Substitutions in a nanobody directed at the protease Prp

The target is the bacterial ribosomal processing cysteine protease Prp.

Target sequence: MLKVRFREDGRGRLSSFSAEGHVEYAVETDDVVCAAASAILQAAWLGLQEHLQIAVEAERSPGTLRLRWGEDGRASREAQAVLGTARLAIETLARQYPQNIAVSTARD

Starting nanobody, numbered sequentially along the chain: QVQLVESGGGLVQPGRSLRLSCAASGYNLDLYDMAWYRQAPGKQRELVASIDFMLYTKYADSVKGRFTISRDNGKNTVYLQMNSLKPEDTAVYYCNVEGGRYWGQGTQVTVSS

Predicted starting complex, target first:
């Protein structure tokens, strides 16, 4: 199961996300669903850092990713649209595949 | 312009090891799913190993247990450790974004007595 967590700051602006997974590629269906979720998160990272030129702090280990950004990303309407779209897409996958993806949002 | 430069190839005897490196200028490899491919004379280019942006790895059946792909955090470099080399591993090796169309010159690996 892939667990995705978004965080909002005290003003309700998306400020970070993390993904953590016990990833078993033993079943092709599970592989595809986790790959789709990973691609959505990767697109968000690319959108922030490559497209919008927002500095992103990343922490990675096998099966674990944490991304954070500062005020530039929190205050940017374009960045919030990228991140909000990614969250909606992940939430949509989680509703369709609740055994494969769990998603939550926490507020500071 | 994005450039991917492979290095570390050579002529080695069967059973020996080589470590290939892939360096980039022009973009941050950490953001992308990266792969090593190889092409033997007269054959199609084939995927050897891949590592995604979450560090999950996949390997061709022919190299499982012998080859290891890795990336170095913040050093913009991807590696292929090739152990227990066989003559069948003789090929030009390329690194690339997985599914990408931009190919470098590659690095020749020759495994021969």
């Amino acid at each position: 199961m892939l667990k995705v967590r978004f965080r909002e700051d005290g003003r309700g602006r998306l400020s970070s996300f993390s993904a953590e997974g016990h990833v078993e590629y033993a079943v092709e269906t599970d592989d595809v669903v986790c790959a789709a979720a990973s691609a959505i998160l990767q697109a968000a990272w690319l959108g922030l850092q490559e497209h919008l030129q927002i500095a992103v702090e990343a922490e990675r280990s096998p099966g674990t990713l944490r991304l954070r950004w500062g005020e530039d990303g929190r205050a940017s309407r374009e960045a919030q649209a990228v991140l909000g779209t990614a969250r909606l897409a992940i939430e949509t996958l989680a509703r369709q595949y609740p055994q494969n993806i769990a998603v939550s949002t926490a507020r500071d | 312009q994005v450039q991917l430069v492979e290095s570390g190839g050579g002529l080695v005897q069967p059973g020996r090891s080589l470590r290939l490196s892939c360096a980039a200028s022009g973009y941050n490899l950490d953001l992308y799913d990266m792969a090593w491919y190889r092409q033997a004379p007269g054959k199609q280019r084939e995927l050897v190993a891949s590592i995604d942006f979450m560090l999950y790895t996949k390997y061709a059946d022919s190299v499982k247990g012998r080859f290891t792909i890795s990336r170095d955090n913040g050093k913009n470099t991807v590696y292929l450790q090739m152990n227990s080399l066989k003559p069948e591993d003789t090929a030009v090796y390329y690194c690339n974004v997985e599914g990408g169309r931009y190919w470098g010159q590659g690095t020749q690996v020759t495994v021969s007595s």

Every structure and binding outcome described here is computed rather than measured.

1. The first mutant changes F to Q at position 53, in the nanobody's CDR2. F53 lies against target S38, L41, Q42, W45 and L65, and forms a backbone hydrogen bond with target R60. Predicted affinity falls, and the starting design remains the running best. The mutant cannot be placed reliably, but a polar amide probably suits this partly hydrophobic surface poorly.

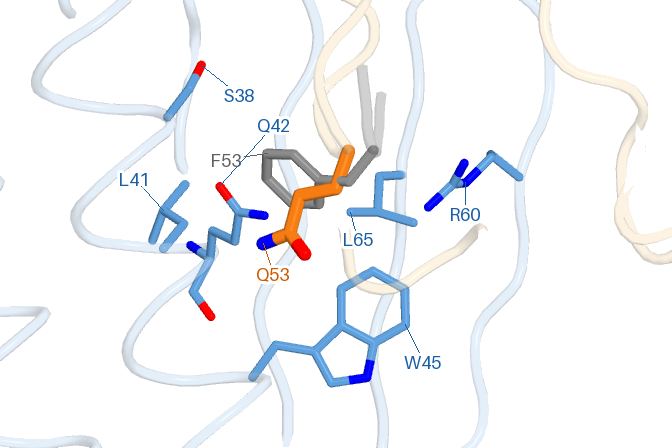
F to Q at position 53 (old side chain gray, new orange), with target S38, L41, Q42, W45, R60 and L65 in blue. Each close-up shows one of several predicted models, with close polar atoms joined by dashes; only those that persist from model to model count as bonds in the text.

2. In CDR1, L to R at position 31 replaces a leucine that contacts target W45, L46, Q49 and E50 and makes a backbone hydrogen bond to Q42. The substitution is predicted to impair binding and is dropped. No dependable pose emerges; burying a charge beside W45 and L46 may cost more than pairing with E50 could return.

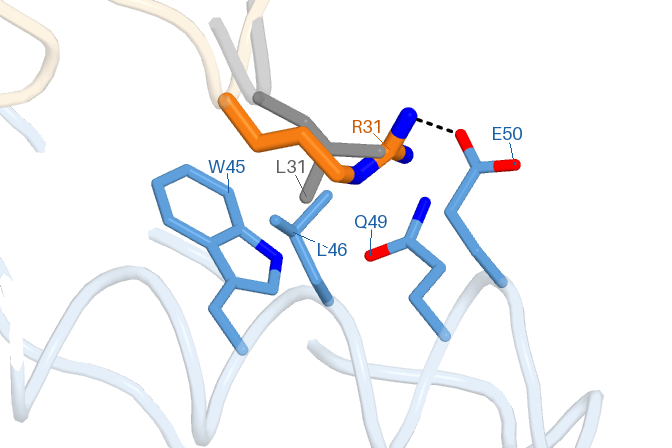
L to R at position 31, with target W45, L46, Q49 and E50.

3. This mutant combines L to M at position 31 with D to N at position 52. L31 rests on the target helix around W45, while D52, in CDR2, has no steady target contact. Predicted affinity rises, and both substitutions enter the running best. M31 keeps the leucine's contacts and N52 grazes target S38. Nanobody M54 gains S38 but loses G63, and D30 stops packing against target R60. A more flexible side chain at 31 or the loss of charge at 52 could be responsible.

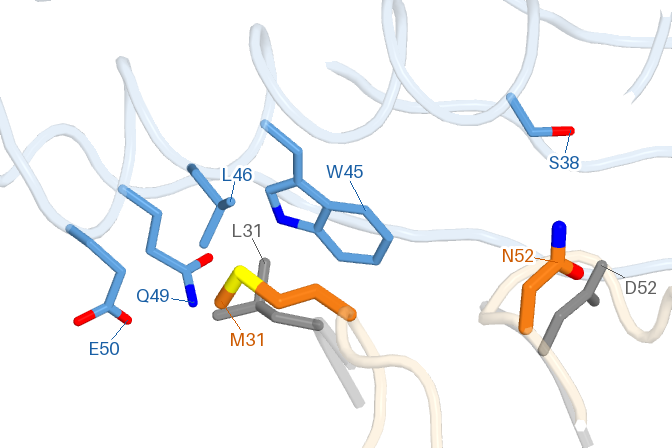
L to M at position 31 and D to N at position 52, with target S38, W45, L46, Q49 and E50.

4. F to Y at position 53 adds a hydroxyl to the ring that sits among target L41, W45 and L65. The modelled interaction gets much weaker, so F53 stays. The pose is uncertain, but the hydroxyl plausibly finds neither room nor a hydrogen-bond partner.

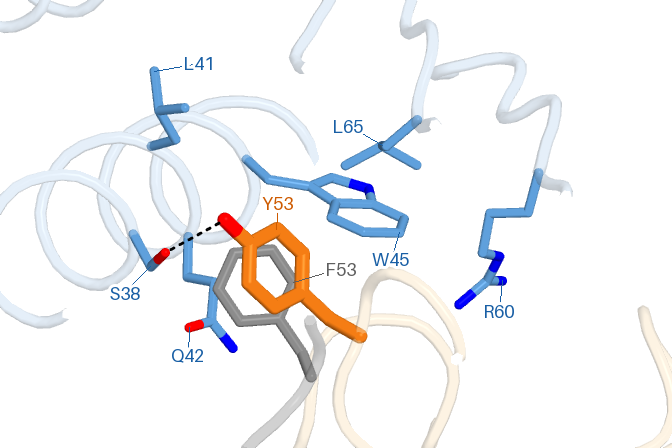
F to Y at position 53, with target S38, L41, Q42, W45, R60 and L65.

5. M to L at position 54 accompanies L to I at position 55. In the running best, M54 touches target A19 and S38, and L55 shares a backbone hydrogen bond with target V27. The pair is predicted to improve binding and is carried forward. L54 adds target L2, L41 and L65 and a backbone hydrogen bond to R60, while I55 meets G21, G63 and T64. Nanobody R71 now touches target R60, and D33 loses its hydrogen bond to target Q42. Broader hydrophobic packing is a likely cause, though neither substitution is tested alone.

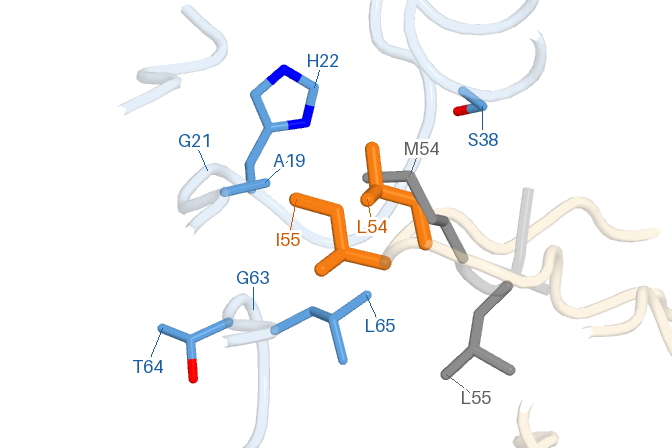
M to L at position 54 and L to I at position 55, with target A19, G21, S38, G63, T64 and L65.

6. I to S at position 55 shortens the side chain resting on target G21, G63 and T64. The change is predicted to be neutral, and the running best keeps I55. S55 only brushes target A26, and nanobody L54 loses its contacts with L2, L41 and R60. Nanobody D33 regains its hydrogen bond to Q42, which may offset these losses.

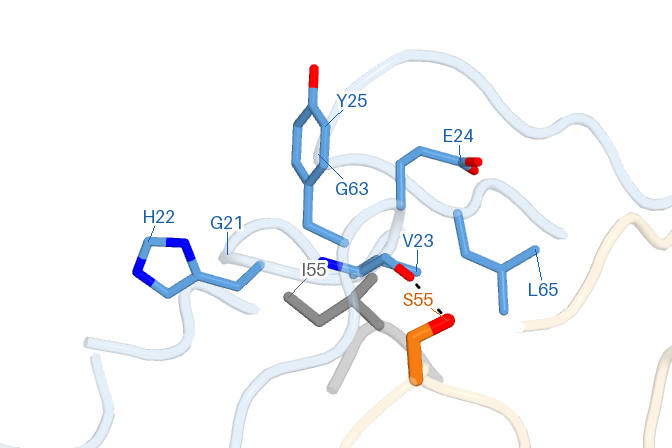
I to S at position 55, with target G21 to Y25, G63 and L65.

7. N to W at position 52 replaces an asparagine that by now hydrogen-bonds to target S38. Predicted affinity falls sharply, and N52 is retained. The complex cannot be modelled with confidence; the bulky indole probably crowds the helix and forfeits the hydrogen bond.

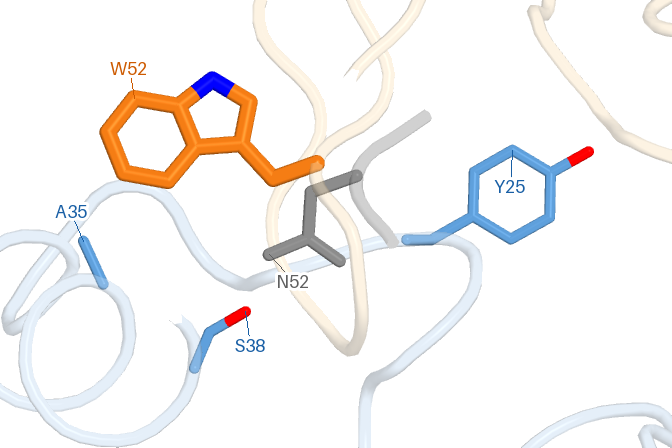
N to W at position 52, with target Y25, A35 and S38.

8. N to V at position 52 is paired with I to Y at position 55. N52 bonds to target S38, and I55 contacts target G21, G63 and T64. The mutant is predicted to be strongly deleterious and is set aside. With no reliable pose, the loss of a polar partner for S38 and the added bulk at 55 both remain possible causes.

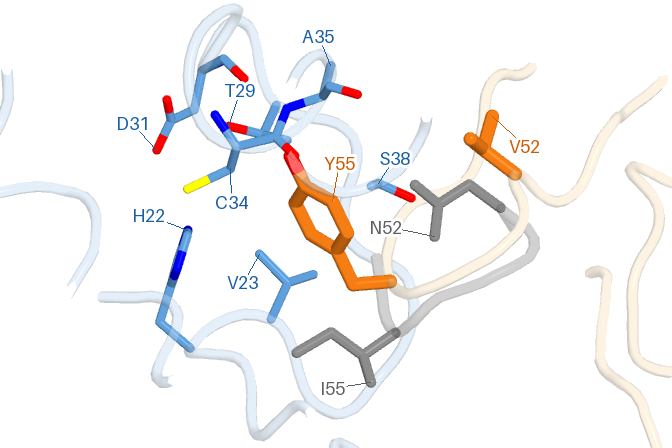
N to V at position 52 and I to Y at position 55, with target H22, V23, C34, A35 and S38.

9. F to T at position 53 comes with I to D at position 55. The old residues cover the target patches around W45 and G63, respectively. The modelled interaction becomes far weaker, and neither change is kept. T53 retains only W45 and the backbone bond to R60, and D55 forms a salt bridge with R60. Nanobody N52 and L54 lose their hydrogen bonds to the target. The new charge pair apparently cannot make up for the lost packing and bonds.

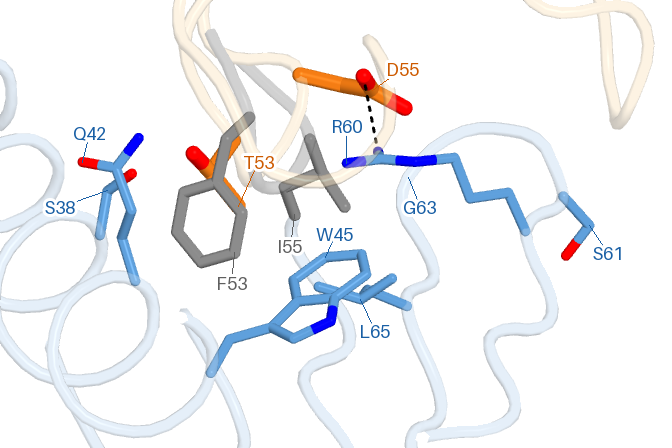
F to T at position 53 and I to D at position 55, with target S38, Q42, W45, R60 and G63.

10. Y to N at position 32 removes a CDR1 ring that leans on target L46. This is predicted to impair binding severely, so Y32 stays. N32 makes only glancing contact with target Q42 and is probably too short and polar to cover the leucine.

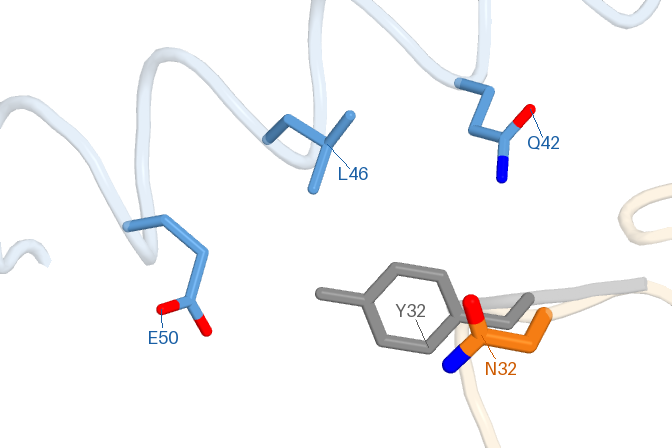
Y to N at position 32, with target Q42, L46 and E50.

11. In CDR2, Y to T at position 56 replaces a tyrosine in contact with target Y25 and C34. Predicted affinity falls steeply, leaving the running best unchanged. No trustworthy pose is obtained, but threonine presumably cannot span the surface that the ring covers.

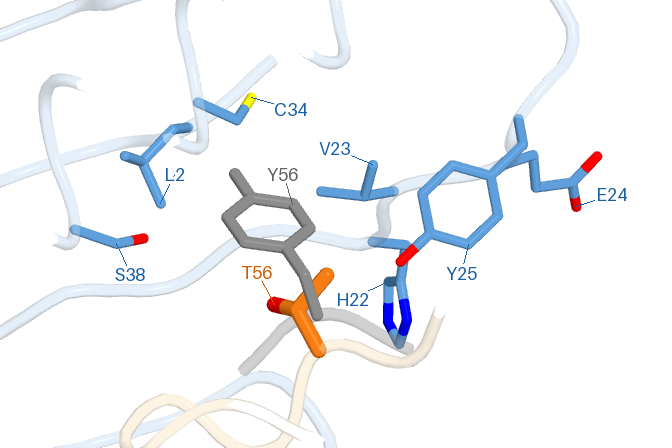
Y to T at position 56, with target H22, V23, Y25 and C34.

12. F to V at position 53 puts a small branched side chain where the ring meets target S38, L41, Q42, W45 and L65. The modelled interaction gets stronger, and this mutant becomes the running best. V53 keeps S38, Q42, W45 and the backbone bond to R60 but gives up L41 and L65; nanobody L54 also loses L65. The contacts do not explain the gain, although the earlier Q, Y and T mutants suggest that nonpolar character matters more here than size.

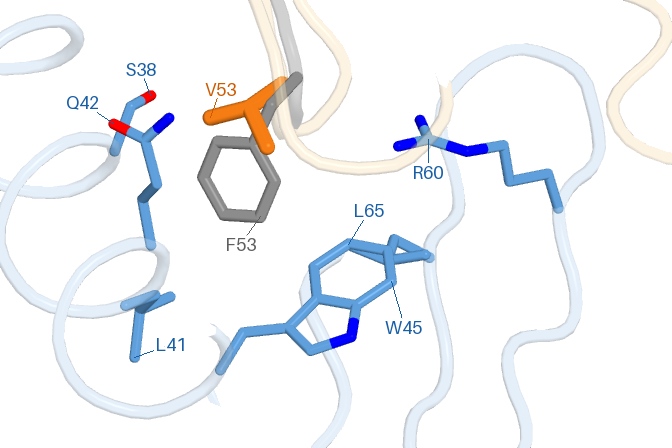
F to V at position 53, with target S38, L41, Q42, W45, R60 and L65.

13. N to H at position 52 is combined with V to D at position 53. N52 hydrogen-bonds to target S38, and V53 sits against S38, Q42 and W45. The pair is predicted to be highly deleterious and is discarded. Its pose is unresolved. Burying a carboxylate beside W45 is likely to be costly, and histidine may also fit poorly.

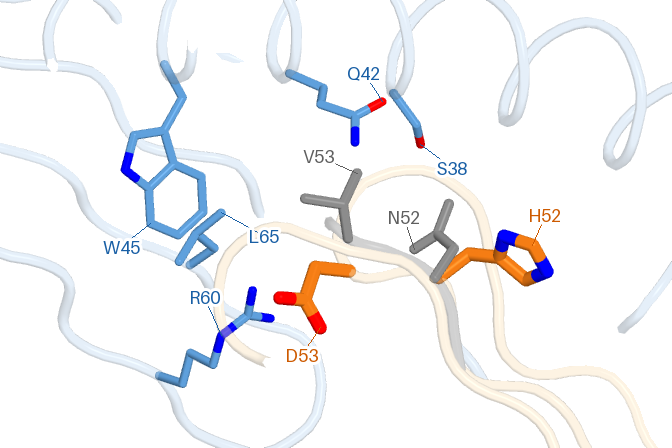
N to H at position 52 and V to D at position 53, overlaid on the earlier design's pose, with target S38, Q42, W45, R60 and L65.

14. M to V at position 34 alters a CDR1 residue with no steady target contact. Predicted affinity rises, and V34 joins the running best. The valine likewise stays out of the interface, but nanobody Y56 gains target H22 and V23, and T57 pairs its backbone with that of V23. Nanobody M31 loses target E50, and V53 loses S38. The effect appears indirect, perhaps through internal repacking that shifts the binding loops.

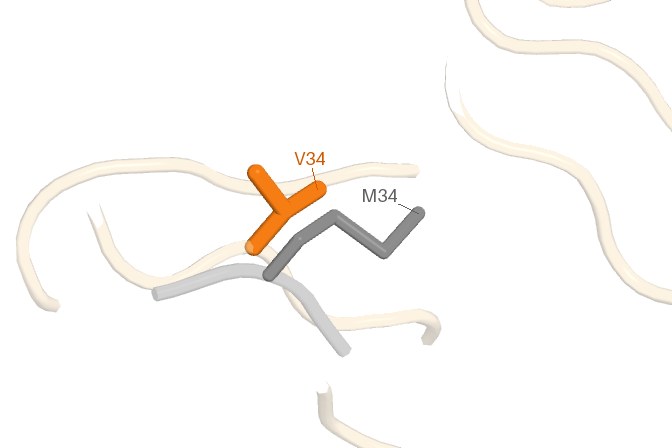
M to V at position 34, with no target residue near enough to be drawn.

15. Y to Q at position 56 replaces the ring that now contacts target H22, V23, Y25 and C34. The modelled interaction weakens, and Y56 is kept. Q56 reaches only Y25 and C34, suggesting that a broad aromatic face is needed to cover the rest of the loop.

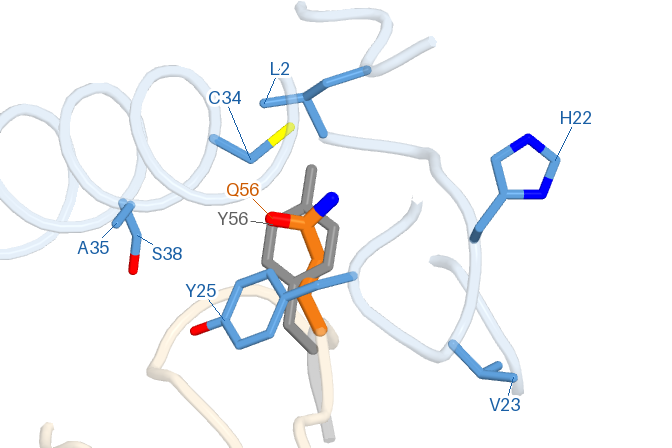
Y to Q at position 56, with target H22, V23, Y25 and C34.

16. Y to T at position 56 recurs, now in a nanobody carrying V53 and V34, where Y56 touches target H22, V23, Y25 and C34. The substitution is predicted to impair binding and is not adopted. T56 contacts only Y25, to which it hydrogen-bonds, and target L2 passes from nanobody L54 to I55. The hydrogen bond seems a poor exchange for the ring's packing.

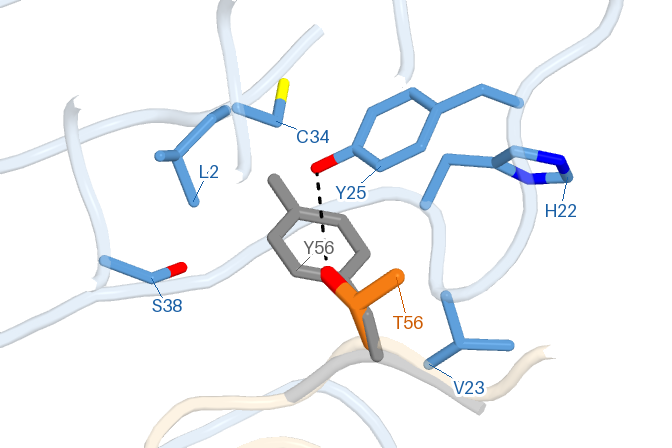
Y to T at position 56, with target L2, H22, V23, Y25, C34 and S38.

The best design overall is mutant 14, whose predicted affinity is far higher than that of the starting nanobody. It carries M31, V34, N52, V53, L54 and I55.

Final sequence: QVQLVESGGGLVQPGRSLRLSCAASGYNLDMYDVAWYRQAPGKQRELVASINVLIYTKYADSVKGRFTISRDNGKNTVYLQMNSLKPEDTAVYYCNVEGGRYWGQGTQVTVSS

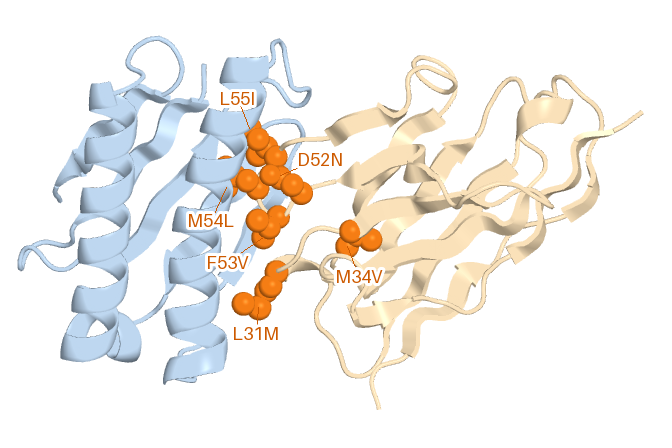
The final complex, with the target pale blue, the nanobody pale orange and the side chains that differ from the start as orange spheres.

The predictions favor a binder that covers the target helix around W45 and L46 with uncharged, largely hydrophobic side chains: methionine at 31, tyrosine at 32 and a nonpolar residue at 53, where valine outperforms phenylalanine. They also favor a compact hydrogen-bonding residue at 52 facing target S38, leucine at 54 reaching target L2, A19 and L41, and an aromatic ring at 56 against the target's H22 to Y25 loop. Support for M31, N52 and L54 over the starting residues comes only from paired substitutions.

In the final model, target R60 forms a salt bridge with nanobody D30 and backbone hydrogen bonds with D30, V53 and L54. Position 55 accepts isoleucine or serine, and valine at 34 is predicted to help without touching the target. The predictions disfavor arginine at 31, polar or charged groups at 53, bulk at 52, and smaller polar replacements for the tyrosines at 32 and 56.